Biochemist: The target is the FdhE central domain-containing protein from Oceanithermus.

Target sequence: MNLFDLEPLFRSLDALPAADGAAGGYPGFAARFREVLDVIAREQPDWAERARSYRDLDRPRLEQLRAAIQGGGLEGPDDPLLEFALLQTLRRYHRAPDAPPLDEGPDDATCPTCGSEADVAYLDEKGFRYAVCRLCDRRWPVPRVRCLYCGEEEAKKLEYYPYEEGYRLYRCKSCGRTLPAVDLREAGRLDLPRLRAAAVEMQFLYEAGAVEE

Starting minibinder: GEKKRSVLKVVTMYMKKLLKEVPDSEKYKKQIEELKKLTTNKAFVKLKEIMQEFIEDTKDDPSLKQIRRKVAYGIFLLSYFMNGYADEPDDD

All structures and outcomes here are computed predictions, with no binding measurements behind them.

What does lysine in place of binder Arg69 do?

Structural biologist: Arg69 forms salt bridges with target Asp78 and Glu83 and hydrogen-bonds to the Pro77 backbone. With lysine, predicted affinity is about the same. Lys69 finds no steady partner, but binder Lys70 pairs with target Glu207, perhaps compensating.

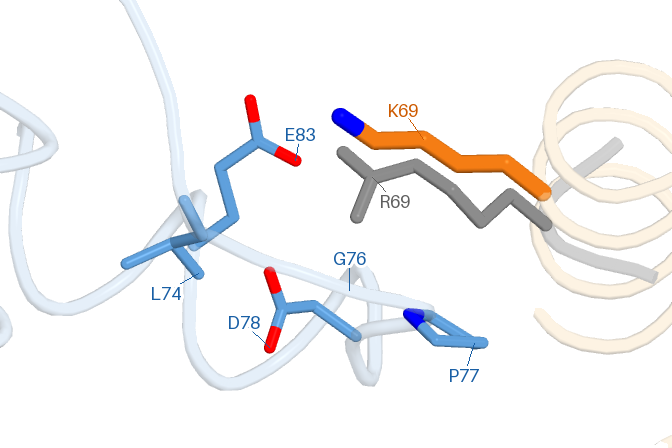
Lysine (orange) in place of binder Arg69 (gray), with target Pro77, Asp78 and Glu83 (blue). The close-ups each come from a single predicted structure, whose polar contacts are dashed; the description keeps to bonds found in a majority of the models.

Biochemist: And histidine in place of binder Lys65?

Structural biologist: The lysine pairs with target Glu75 and Asp78. The modelled interface holds level. Histidine hydrogen-bonds to Asp78, which may offset the lost salt bridges.

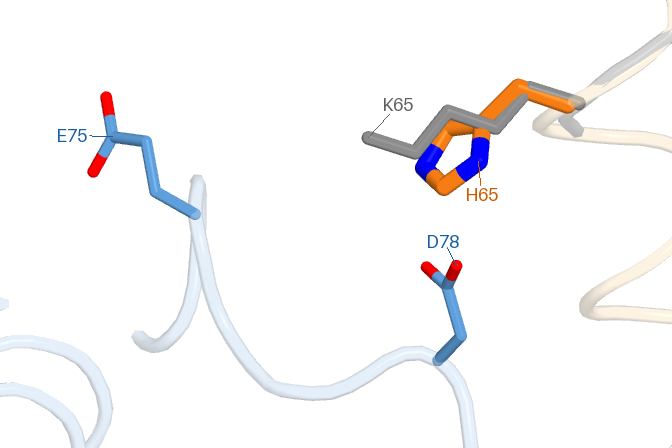
Histidine in place of Lys65, with target Glu75 and Asp78.

Biochemist: What about glutamine in place of binder Gly84?

Structural biologist: This glycine, in helix 4, has no stable target contact. The modelled interface improves, and the variant becomes the incumbent. Glutamine only grazes target Phe4 and Asp5, so the gain may come from replacing a flexible residue with one better suited to a helix.

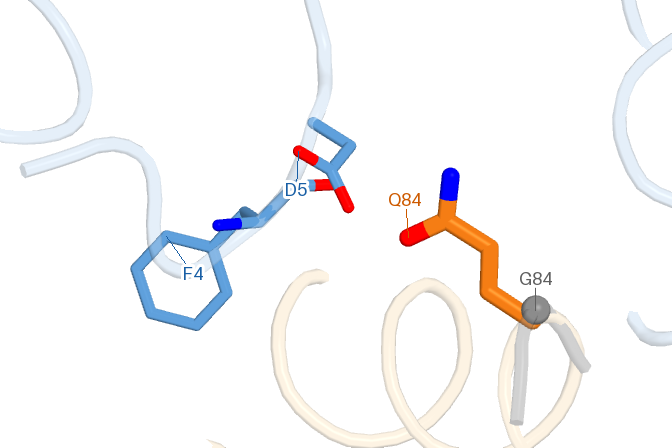
Glutamine in place of Gly84, with target Phe4 and Asp5.

Biochemist: How does arginine in place of binder Lys65 fare?

Structural biologist: In the incumbent, Lys65 pairs with target Glu75. Predicted affinity hardly moves, so lysine stays. Arginine reaches target Asp78 and the Gly76 backbone, apparently an even trade within this acidic loop.

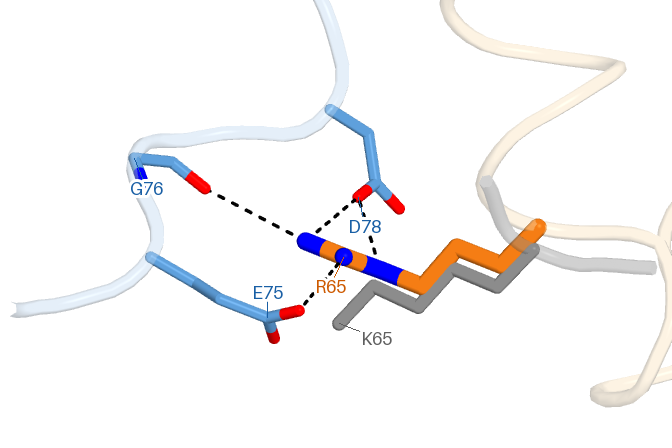
Arginine in place of Lys65, with target Glu75, Gly76 and Asp78.

Biochemist: And leucine in place of binder Phe44?

Structural biologist: Phe44 sits in helix 3, without a lasting target contact. Predicted affinity is higher, and leucine is carried forward. It has no target partner either, so the contacts don't explain the gain; altered packing within the binder is one possibility.

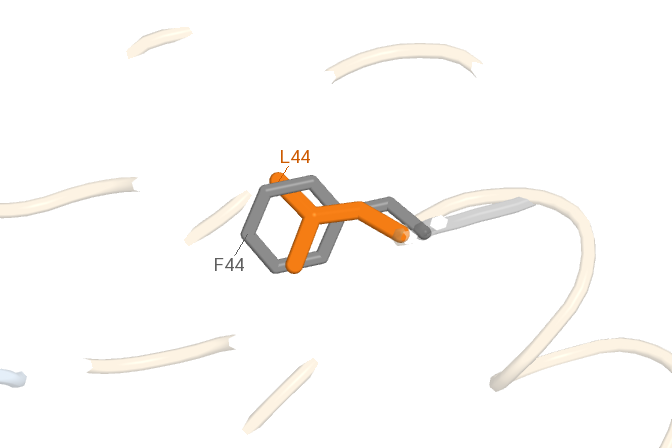
Leucine in place of Phe44, with no target residue close enough to show.

Biochemist: What happens with serine in place of binder Asn83?

Structural biologist: Asn83 hydrogen-bonds to target Gln44 and rests against it and Asp46. The modelled interface is comparable. Serine keeps the hydrogen bond, which may suffice.

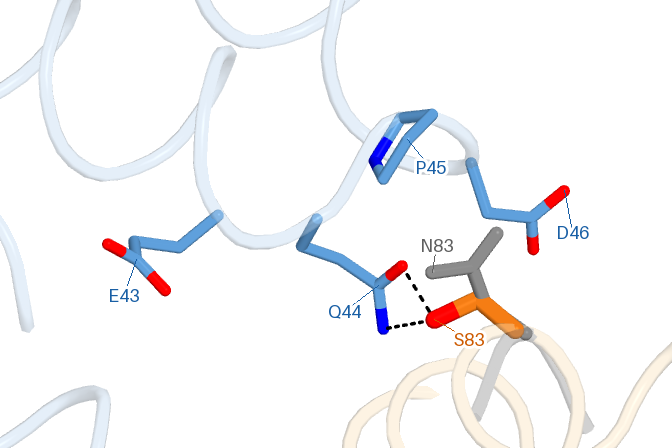
Serine in place of Asn83, with target Gln44 and Asp46.

Biochemist: What about valine in place of binder Phe76, together with glutamine in place of Ser79?

Structural biologist: Phe76 nestles against target Trp47, Pro80 and Leu81, while Ser79 skims target Gln44, Asp46 and Trp47. Predicted affinity is far lower, and the incumbent stands. The variant cannot be placed reliably on the target, so its contacts are unknown. Valine may be too short for that hydrophobic patch, or glutamine may crowd it; their effects cannot be separated.

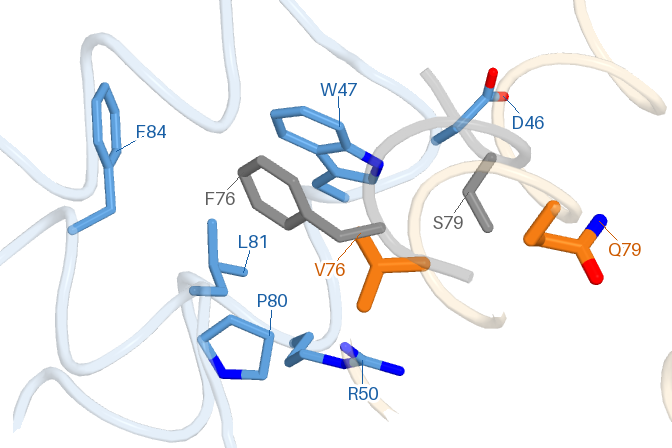
Valine in place of Phe76 and glutamine in place of Ser79, with target Trp47, Pro80 and Leu81.

Biochemist: And methionine in place of binder Tyr80?

Structural biologist: Tyr80 lies against target Phe4, Leu6, Leu9, Gln44 and Trp47, with hydrogen bonds to Gln44 and the Asp5 backbone. The modelled interface deteriorates, so tyrosine stays. Methionine still meets Leu6, Gln44 and Trp47 but loses the rest, including the hydrogen bonds. The site probably prefers a broad ring with a polar tip.

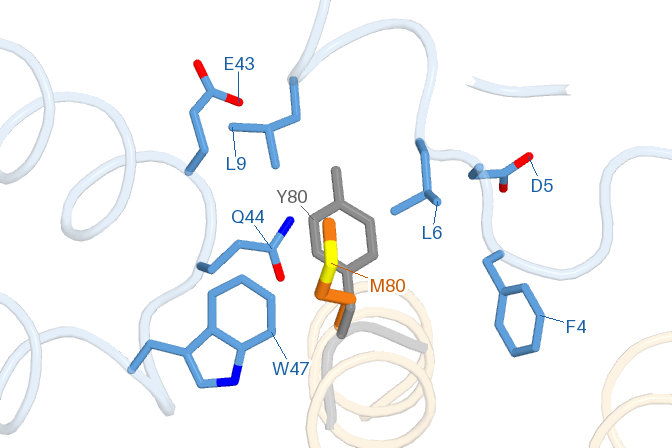
Methionine in place of Tyr80, with target Phe4, Leu6, Gln44 and Trp47.

Biochemist: What does glutamate in place of binder Lys20 do?

Structural biologist: Lys20, in helix 1, has no regular target partner. Reversing its charge leaves predicted affinity essentially unchanged. Glutamate has none either, which likely explains the indifference.

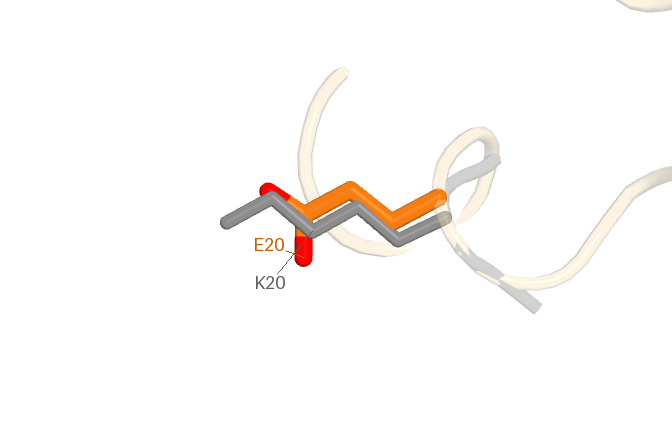
Glutamate in place of Lys20, with no target residue close enough to show.

Biochemist: How about arginine in place of binder Lys65, together with alanine in place of Phe81?

Structural biologist: Lys65 now only brushes target Asp78, and Phe81 lightly touches target Leu3 and Phe4. The modelled interface improves, and both substitutions enter the incumbent. Arginine forms a salt bridge with Asp78 and hydrogen bonds to the target backbone at Leu74 and Gly76. Alanine sits against Phe4, while binder Gln84 and Tyr85 gain hydrogen bonds to target Asp5 and the Asn2 backbone, respectively. Arginine alone was neutral earlier, hinting that the smaller residue at 81 helps, but alanine is never tested alone.

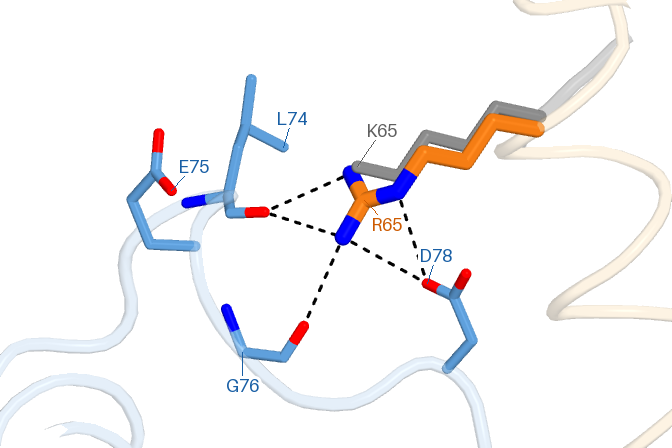
Arginine in place of Lys65, with target Leu74, Gly76 and Asp78.

Biochemist: And arginine in place of binder Lys17?

Structural biologist: Lys17 leans on target Ala208. Predicted affinity is similar. Arginine also reaches target Gly209, but that extra touch seems to add little.

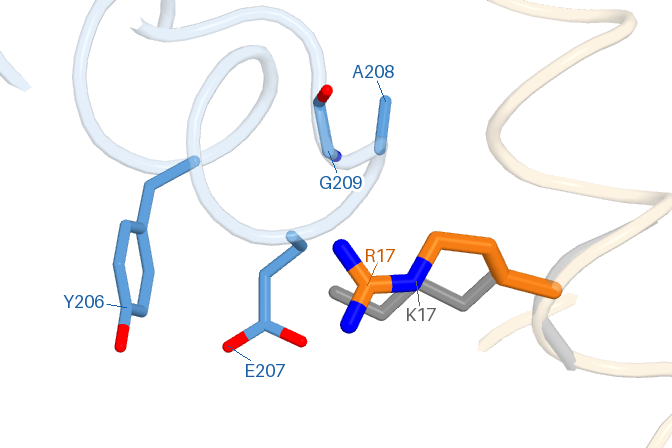
Arginine in place of Lys17, with target Ala208 and Gly209.

Biochemist: What about serine in place of binder Gln84?

Structural biologist: Gln84 touches target Asp5 and hydrogen-bonds to it. The modelled interface neither improves nor deteriorates. Serine keeps the contact without the bond, suggesting that the bond is dispensable.

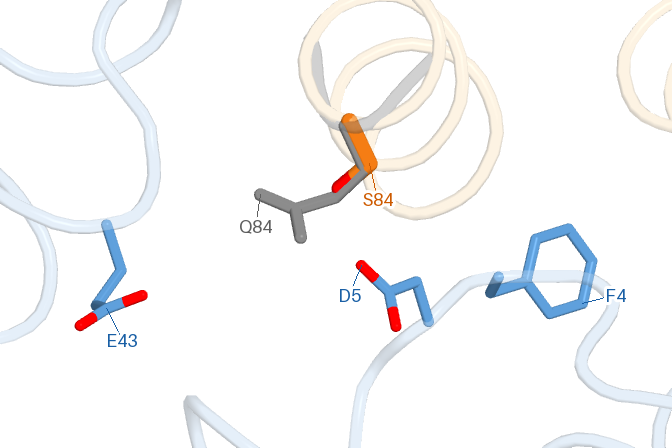
Serine in place of Gln84, with target Phe4, Asp5 and Glu43.

Biochemist: What happens with histidine in place of binder Met13, plus isoleucine in place of Ala81?

Structural biologist: Met13 rests on target Ala210, and Ala81 on target Phe4. The modelled interface deteriorates sharply, so neither substitution is kept. Histidine merely grazes target Ala208. Isoleucine still meets Phe4, but binder Tyr80, Gln84 and Tyr85 lose contacts with the target's N-terminal segment, although other hydrogen bonds form there. Lost hydrophobic contact at 13, crowding at 81, or both could be responsible.

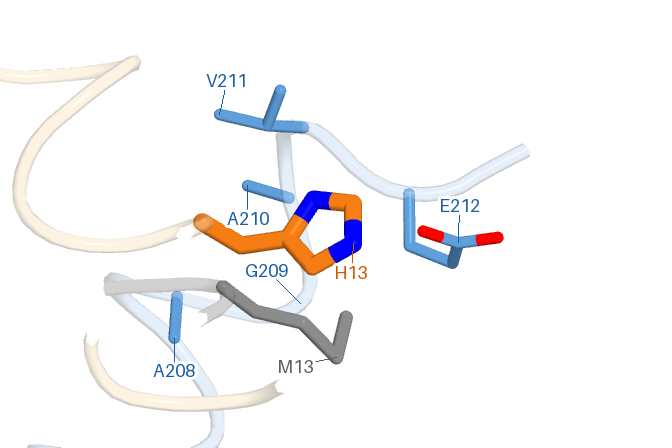
Histidine in place of Met13, with target Ala208 and Ala210.

Biochemist: And leucine in place of binder Gln66?

Structural biologist: Gln66 just reaches target Leu74. Predicted affinity stays level. Leucine settles against Leu74, but that contact is perhaps too peripheral to matter.

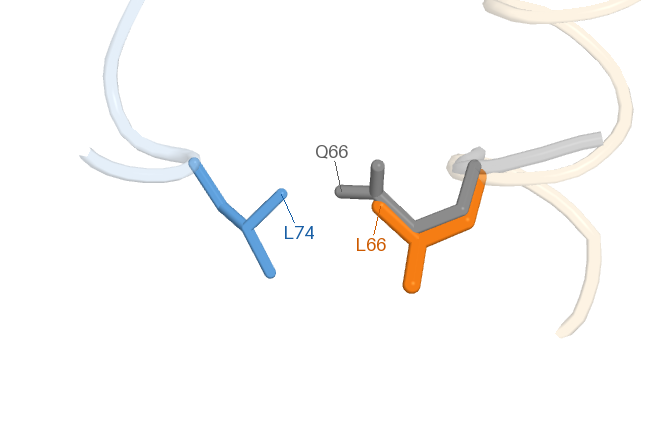
Leucine in place of Gln66, with target Leu74.

Biochemist: How does glycine in place of binder Asn83 fare?

Structural biologist: Asn83 now lies against target Pro45. The modelled interface is about as good as before. Glycine only brushes target Gln44 and Asp46, while binder Arg69, Phe76 and Tyr80 gain contacts that may compensate. As with serine, the asparagine seems replaceable.

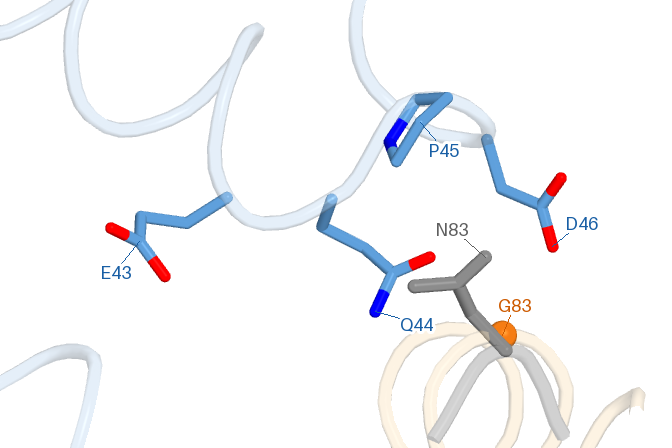
Glycine in place of Asn83, with target Gln44, Pro45 and Asp46.

Biochemist: What about arginine in place of binder Gln84?

Structural biologist: The glutamine hydrogen-bonds to target Asp5. There is no appreciable change in predicted affinity. Arginine makes a salt bridge with Asp5, yet glutamine, serine and arginine fare alike, so the earlier gain here may owe more to removing glycine.

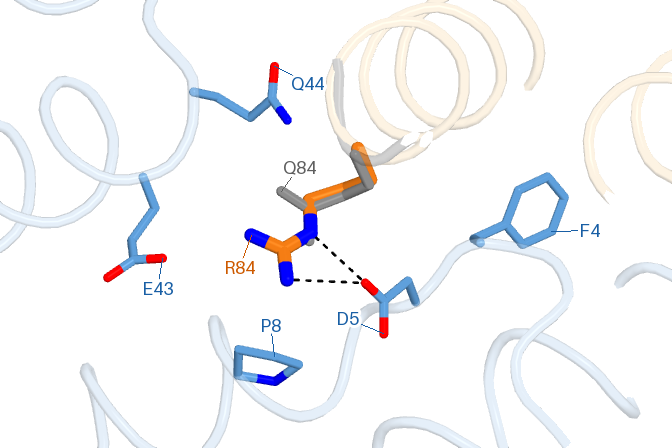
Arginine in place of Gln84, with target Phe4, Asp5 and Glu43.

Biochemist: Which design is best overall?

Structural biologist: The incumbent carrying Leu44, Arg65, Ala81 and Gln84. Its predicted affinity is far higher than the starting design's, and its interface is modelled with confidence.

Final sequence: GEKKRSVLKVVTMYMKKLLKEVPDSEKYKKQIEELKKLTTNKALVKLKEIMQEFIEDTKDDPSLRQIRRKVAYGIFLLSYAMNQYADEPDDD

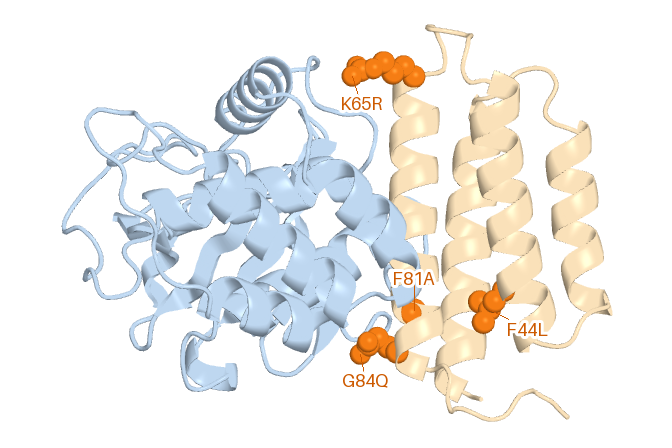
The final complex, with the target pale blue, the binder pale orange and side chains that differ from the start as orange spheres.

Biochemist: So what does this target want from a binder?

Structural biologist: The predictions favor large hydrophobic side chains along binder helix 4: Phe76 against target Trp47, Pro80 and Leu81, and Tyr80 against target Leu6, Leu9 and Gln44. Binder Tyr73 and Leu77, with Val10, Val11 and Tyr14 from helix 1, surround target Phe204, though no variant tests them. At the edge, binder Arg65 and Arg69 meet target Asp78 and Glu83, but both positions tolerate some change.

Elsewhere in the binder, the predictions favor leucine at 44, alanine at 81 alongside Arg65, and a polar residue rather than glycine at 84. They disfavor methionine at 80, valine at 76 combined with glutamine at 79, and histidine at 13 combined with isoleucine at 81. Extra peripheral contacts alone bring little predicted benefit.